Design review of a minibinder against a DUF4864 domain-containing protein

An arginine stands out from one strand of the target, a positive charge in a site that also offers leucine, isoleucine and a neighbouring helical surface. The target is a DUF4864 domain-containing protein from Hyphomicrobiales, possibly one domain of it, and the binder is a 74-residue minibinder. All structures and binding outcomes here are a computer model's predictions about the interface, not measurements.

Target sequence: MWEVNMDNAASRRMFLMAAACLLATPLSAQETPDMTGAQSAIKGQLEAFLADDAKGAYAYAAPNIKRLFPTVERFMSMVEQGYQPVRRPSSYSFGQSIPMAGDTVLQEVLLVDGDGKGWKAIYRMQRQPDGTWKIAGVSLKAADLPTA

Starting binder: MSEKVRFMVPFMRGGRDLFYLFEVPASEITDEQAERVAERMQDYLLANLGRDMTEEELRRKIRELIRQVKEEDQ

Backbone model:
């Protein structure tokens, strides 16, 4: 999964973040987005898809998505028709996270589908008033990997 | 490289719930631009929830949004 050139960029950024802030600081000094919460929501939805738990997967959709797809069946139809690498990934990993205005984070997810083809997904993650994270959108692009 | 950025657009026509798939070459739009287009398209759909639409209207709107985000980055 980490065989694209993203590893080098992530490694350099990780070294810059290697200060011992993890153990000592309350969160007030960081102002970084809560990547763990957003990533956990993505992981939760992908696991629900793989477990065929359509209601569980739908629960991670943000309110605007639920208004556009007002039933679990309509939501699942959209995923099946246009987002198959998300529906049944064989593997995935988190890439770059980009904080945005309005309690929004763009989270890159690198996916491998059941045929071994690579994909890059950009998840638009929205922090809710209660502090939880929901998925407000996903764009999907085939990764530039050769098919053997 | 047949890389495409994909927009899946729900719409209603004649009382049926349908999907319109719009693709643009990945070379013509950055990832950040695609996210702005997606967000604005969602806003448009929500403002027109329940209205019958045609694929031509949706295509025209997406092309307009793509033009907008490109001009904003110039």
């Amino acid at each position: 999964m980490w065989e694209v050139n993203m590893d080098n960029a992530a490694s350099r950024r990780m070294f810059l973040m290697a200060a011992a802030c993890l153990l000592a600081t309350p969160l007030s000094a960081q102002e970084t987005p809560d990547m763990t919460g957003a990533q956990s929501a993505i992981k939760g939805q992908l696991e629900a898809f793989l477990a065929d738990d359509a209601k569980g997967a739908y629960a991670y959709a943000a309110p605007n998505i639920k208004r556009l797809f007002p039933t679990v069946e309509r939501f699942m139809s959209m995923v099946e028709q246009g987002y198959q690498p998300v529906r049944r990934p064989s593997s995935y990993s988190f890439g770059q996270s980009i904080p945005m205005a309005g309690d929004t984070v763009l989270q890159e997810v690198l996916l491998v589908d059941g045929d071994g083809k690579g994909w890059k997904a950009i998840y638009r993650m929205q922090r809710q008033p209660d502090g939880t994270w929901k998925i407000a959108g996903v764009s999907l692009k085939a990764a530039d990997l050769p098919t053997a | 490289m047949s890389e495409k950025v994909r927009f899946m657009v729900p719409f209603m026509r004649g009382g049926r719930d349908l999907f319109y798939l719009f693709e643009v070459p990945a070379s013509e739009i950055t990832d950040e631009q695609a996210e702005r287009v997606a967000e604005r398209m969602q806003d448009y759909l929500l403002a027109n929830l329940g209205r019958d639409m045609t694929e031509e209207e949706l295509r025209r709107k997406i092309r307009e949004l793509i033009r907008q985000v490109k001009e904003e980055d110039q």

That arginine, R124, begins in a salt bridge with binder E35 and a hydrogen bond with binder Q42, both on the binder's first helix. Further along this helix, L45 and L46 rest against target L68. Binder F19, on the second strand, lies among target F69, R74, S77, M78 and Q81. Each variant is compared with its parent, the best design up to that point.

The first variant changes M to N at position 1, R to L at position 6 and F to Y at position 19, and predicted binding is weaker. In the parent, binder M1 has no stable partner, R6 hydrogen-bonds to the backbone of target G82, and F19 sits against the helical surface. The variant cannot be placed reliably, so its contacts are unknown and no single edit can be blamed. The starting design remains the parent.

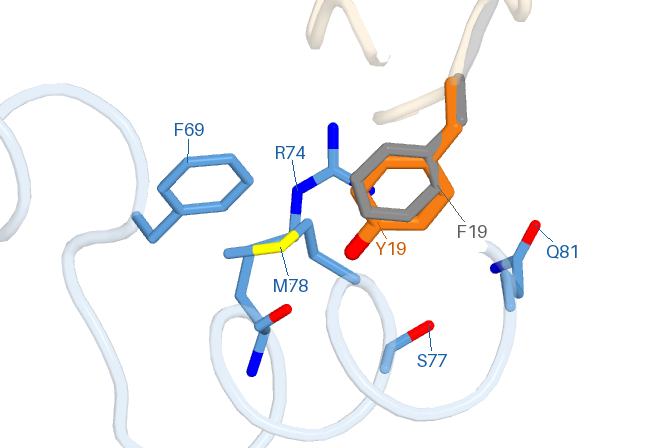
F to Y at position 19, overlaid on the parent's pose near target F69, R74, S77, M78 and Q81, with the old side chain gray, the new one orange and target residues blue. Here and below, any dashes link polar atoms that lie close in one sampled model; the text follows the consensus of the predictions, so the two can differ.

Changing M to Y at position 1 and V to Y at position 5 is predicted to be helpful. Binder Y1 now reaches target D144. On the first strand, Y5 lies against target K141, which valine only grazed, perhaps because a ring covers more of the lysine's hydrocarbon stem. Binder E3 trades its unfavorable closeness to target D144 for a salt bridge with K141, and binder R6 gains a backbone-to-backbone hydrogen bond with target L140. Both edits are carried forward.

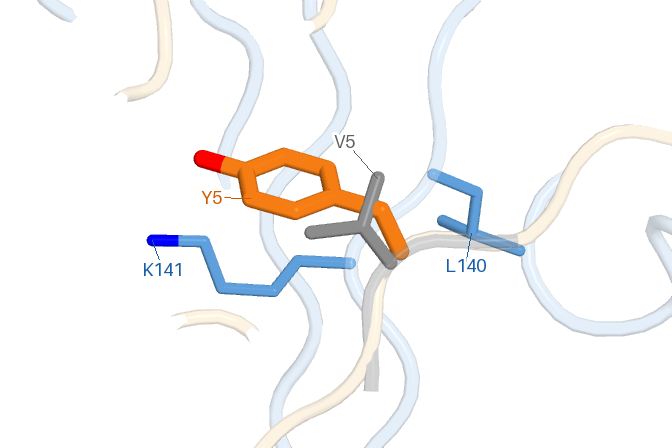
V to Y at position 5 beside target L140 and K141, with the old binder overlaid on the new pose.

With Y to M at position 1, Y to V at position 5 and L to G at position 18, predicted binding is weaker. Binder M1 only brushes target D144, and although V5 still meets target K141, the salt bridge from binder E3 disappears. G18 lacks the backbone hydrogen bond that leucine made with target R74, possibly because glycine loosens the binder's second strand. That effect cannot be separated from the reversions, and the parent stays.

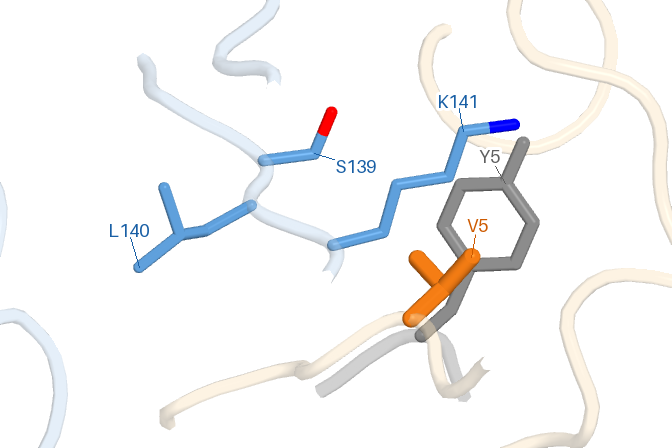
Y to V at position 5, with target S139, L140 and K141.

On its own, Y to M at position 1 is predicted to be harmless. This terminal loop residue loses its contact with target D144 at no evident cost, which points to position 5 as the source of the earlier gain. With nothing improved, the parent keeps Y1.

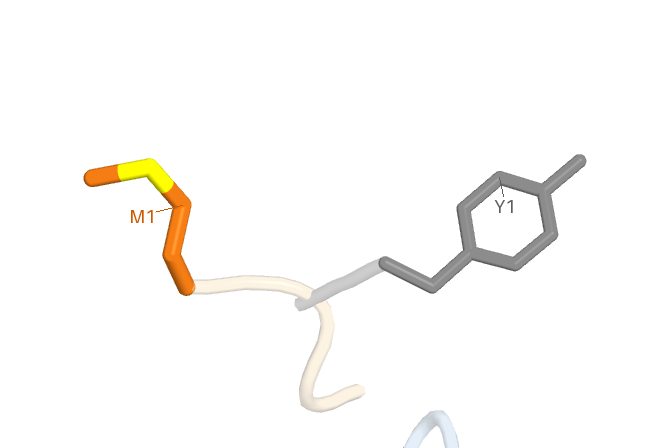
Y to M at position 1, with the old binder overlaid on the new pose and no target residue near enough to draw.

An edit of A to L at position 38 makes predicted binding much stronger. Alanine, on the binder's first helix, hardly reaches target S139, whereas leucine lies across target G137, V138 and S139. Glycine leaves a strand's surface open, so the larger nonpolar side chain probably fills a space that alanine left empty. L38 joins the parent.

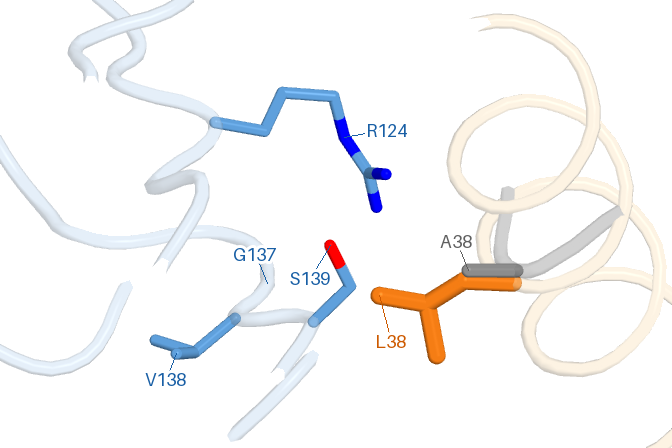
A to L at position 38, with target R124, G137, V138 and S139.

Replacing L with Y at position 49 is predicted to be harmful. From its loop, leucine skims target R67 and L68, and tyrosine adds only a glancing contact with target P70. Elsewhere, binder D31 and E35 gain contacts, but L18, L38 and L45 lose theirs with target R74, S139 and L68 respectively. The ring may alter how the binder sits, though the contacts give no clear cause. L49 is retained.

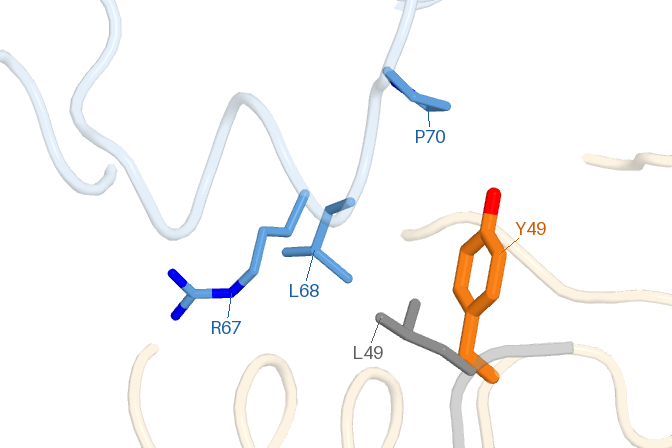
L to Y at position 49, near target R67, L68 and P70.

After F to W at position 19, predicted binding is weaker. Tryptophan still meets target R74, S77 and M78 but gives up F69 and Q81. The bulkier ring seems to fit this partly nonpolar patch less well than phenylalanine, which stays.

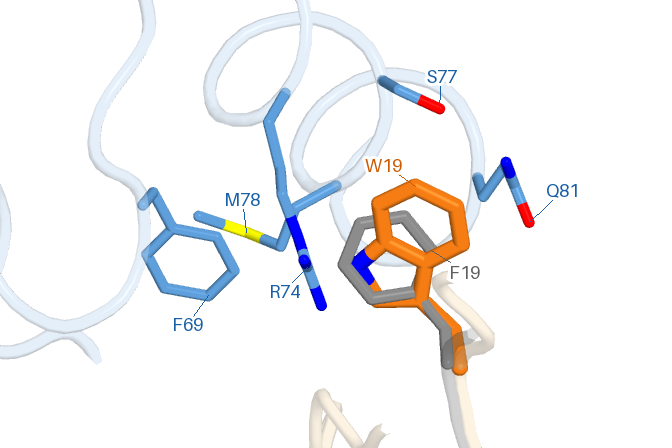
F to W at position 19, among target F69, R74, S77, M78 and Q81.

Together, R to M at position 6 and L to F at position 45 are predicted to be very harmful. Binder M6 keeps the backbone pairing with target L140 and touches W119, but loses the hydrogen bond to target G82. Binder F45 makes only faint contact with target L68, where leucine sat snugly, and binder M8 comes away from target M78. A rigid ring may fit poorly at position 45, but either edit could be responsible, and neither is kept.

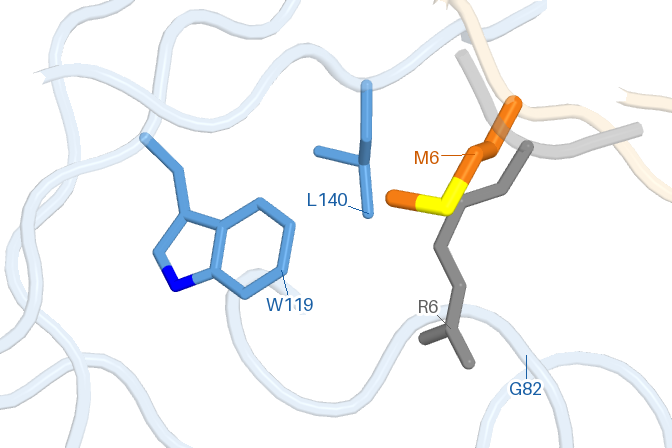
R to M at position 6, with target G82, W119 and L140.

The variant with F to T at position 19 and L to A at position 49 has weaker predicted binding. Threonine retains only light contact with target M78 and Q81, and alanine has no lasting partner. Uncovering the patch beneath binder F19 is the likelier cause, since L49 made little contact, although the edits are not isolated. The parent is unchanged.

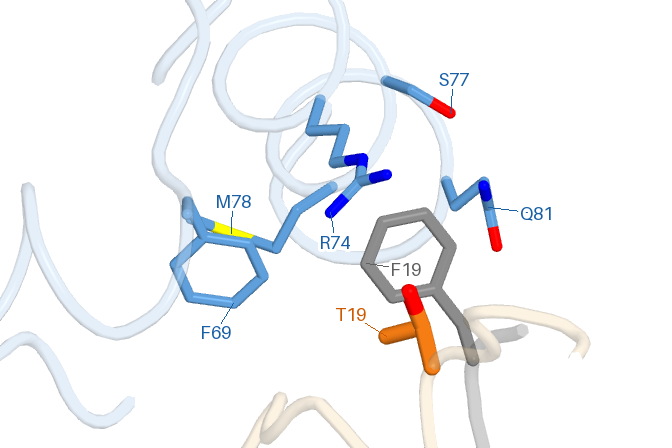
F to T at position 19, with target F69, R74, S77, M78 and Q81.

Pairing F to W at position 19 with D to E at position 31 leaves predicted binding much weaker. This time tryptophan reaches target F69 and Q81 but misses S77. On the binder's first helix, D31 formed salt bridges with target K120 and K141. The longer glutamate loses them, lying against target I122 and near the like-charged E108. The drop exceeds that for tryptophan alone, suggesting that the displaced charge adds to the damage. Both edits are dropped.

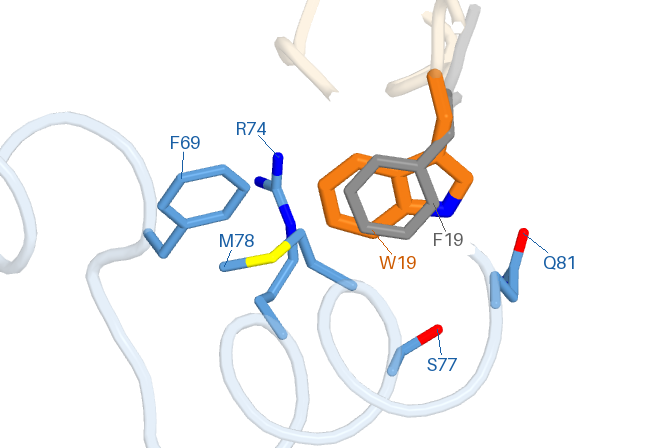
F to W at position 19 in this paired variant, with target F69, R74, S77, M78 and Q81.

The single edit L to R at position 46 is predicted to be very harmful. Leucine nestles against target N64, R67 and L68, while the arginine variant has no dependable modelled position. A positive charge beside target R67, in place of a nonpolar contact with L68, is a plausible reason. The parent keeps L46.

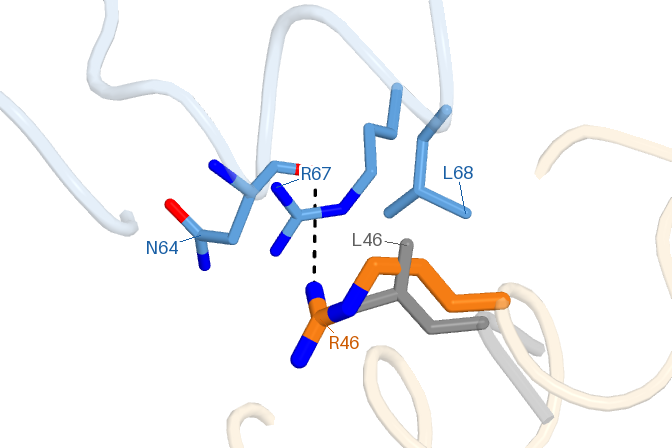
L to R at position 46, beside target N64, R67 and L68.

With Y to L at position 5 and R to F at position 6, predicted binding is about the same. In the current parent, Y5 both touches and hydrogen-bonds to target K141, whereas L5 leans on target S139. Binder F6 loses the bond to target G82 but preserves the backbone pairing with L140. New contacts from binder F7, P10 and D31 may offset these losses and others at L38 and L45. Arginine thus appears replaceable at position 6, at least in this combination, but the parent stays.

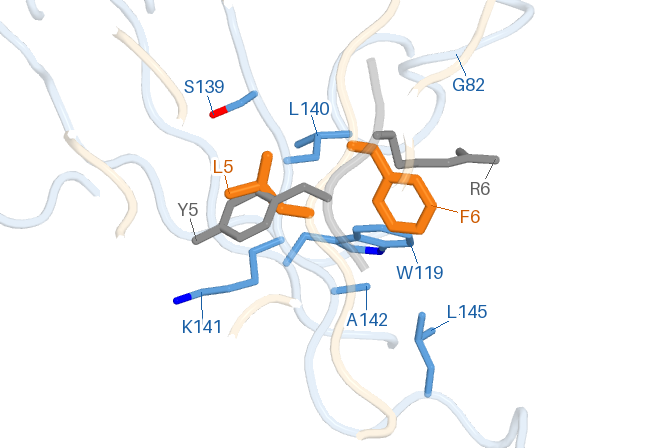
Y to L at position 5 and R to F at position 6, with target residues including G82, W119, S139, L140 and K141.

Combining K to E at position 4 with L to F at position 45 gives much weaker predicted binding. Either residue at position 4 only grazes target L140, K141 and A142, and F45 again sits loosely by target L68. The binder shifts, and its R6, D31 and L38 lose contacts with target G82, K141 and V138 respectively. Both variants containing F45 fare very poorly, which casts suspicion on it without isolating it. Neither edit is adopted.

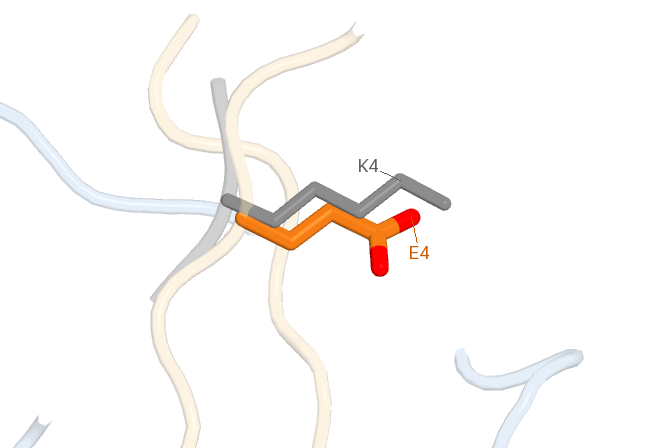
K to E at position 4, with the old binder overlaid on the new pose and no target residue within drawing range.

As a set, Y to I at position 5, V to L at position 9 and E to Q at position 39 are predicted to be very helpful. Binder I5 stays against target K141 without tyrosine's hydrogen bond, position 9 has no regular target contact before or after, and Q39 rests on target R124 as glutamate did. Binder F7, P10 and D31 gain contacts with target S139, L68 and I122 respectively, while binder R6, D31 and L38 lose links to target G82, K120 and S139. These exchanges do not explain so large a gain. Glutamine might ease repulsion from nearby binder E35, or L9 might improve internal packing, but no edit can take the credit alone. All three are carried forward.

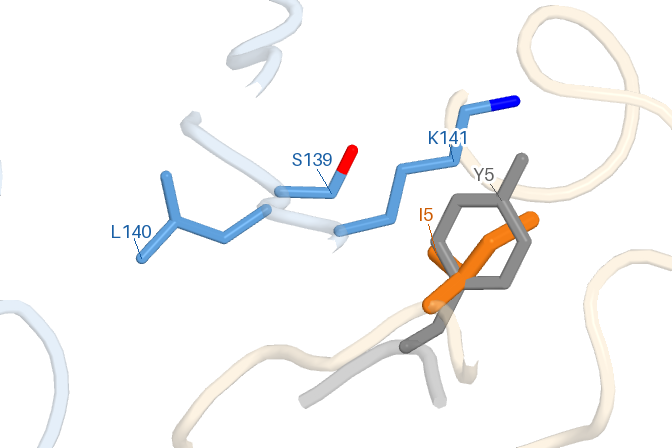
Y to I at position 5, with target S139, L140 and K141.

Changing L to Y at position 46 weakens predicted binding. Tyrosine keeps the contact with target R67 but loses N64 and L68, suggesting that a long, flat ring matches this helical surface less well than branched leucine. L46 remains.

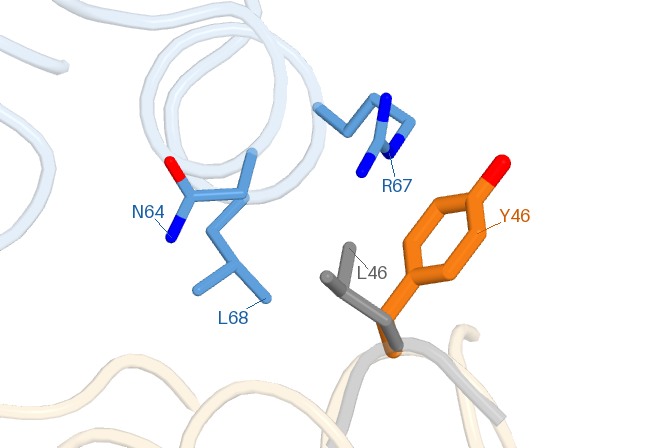
L to Y at position 46, with target N64, R67 and L68.

A variant carrying E to D at position 35 and L to S at position 38 has much weaker predicted binding. Aspartate preserves both the contact with target L106 and the salt bridge with R124. Small, polar serine lets go of target G137 and V138, while binder F7 leaves target S139 and binder Q42 loses its hydrogen bond to target R124. Given the earlier gain from leucine, position 38 is the likelier cause, though the shorter acid may contribute. Neither edit is kept.

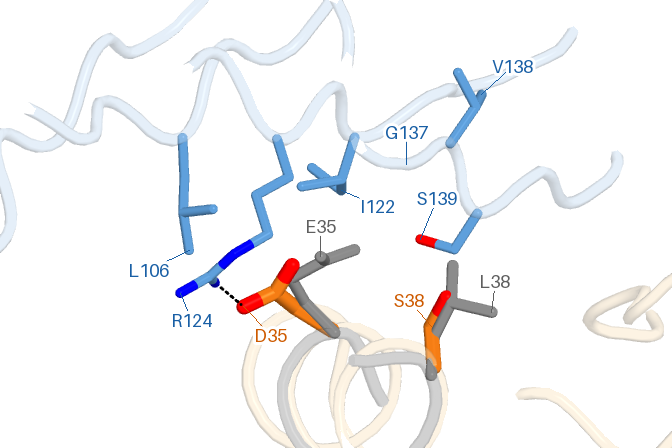
E to D at position 35 and L to S at position 38, with target L106, I122, R124, G137, V138 and S139.

The best design overall differs from the start by Y1, I5, L9, L38 and Q39. Its predicted binding is much stronger than the starting design's, and its interface is modelled with confidence.

Final binder: YSEKIRFMLPFMRGGRDLFYLFEVPASEITDEQAERVLQRMQDYLLANLGRDMTEEELRRKIRELIRQVKEEDQ

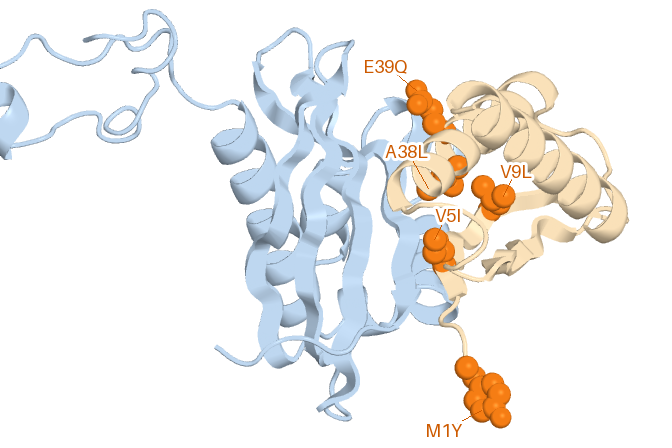
The whole final complex, with the target pale blue, the binder pale orange and side chains that differ from the start shown as orange spheres.

For this target, the predictions favor well-fitted nonpolar side chains at three binder positions: leucine at 38 over target G137 and V138, leucine at 46 against target N64, R67 and L68, and phenylalanine at 19 on the patch around target F69 and M78. Polar contacts surround them in the best model. Binder E35 and Q42 engage target R124, binder D31 pairs with target K141, and the backbone at binder position 6 bonds to target L140. Position 5 does well with tyrosine against target K141, and the best design has isoleucine there along with L9 and Q39, a set best kept together. Position 1 accepts either methionine or tyrosine.

The predictions disfavor small residues at position 38, arginine or tyrosine at 46, tryptophan at 19 and tyrosine at 49. On the less certain evidence of combined edits, they also argue against threonine or tyrosine at 19, phenylalanine at 45, glycine at 18 and a longer acid at 31.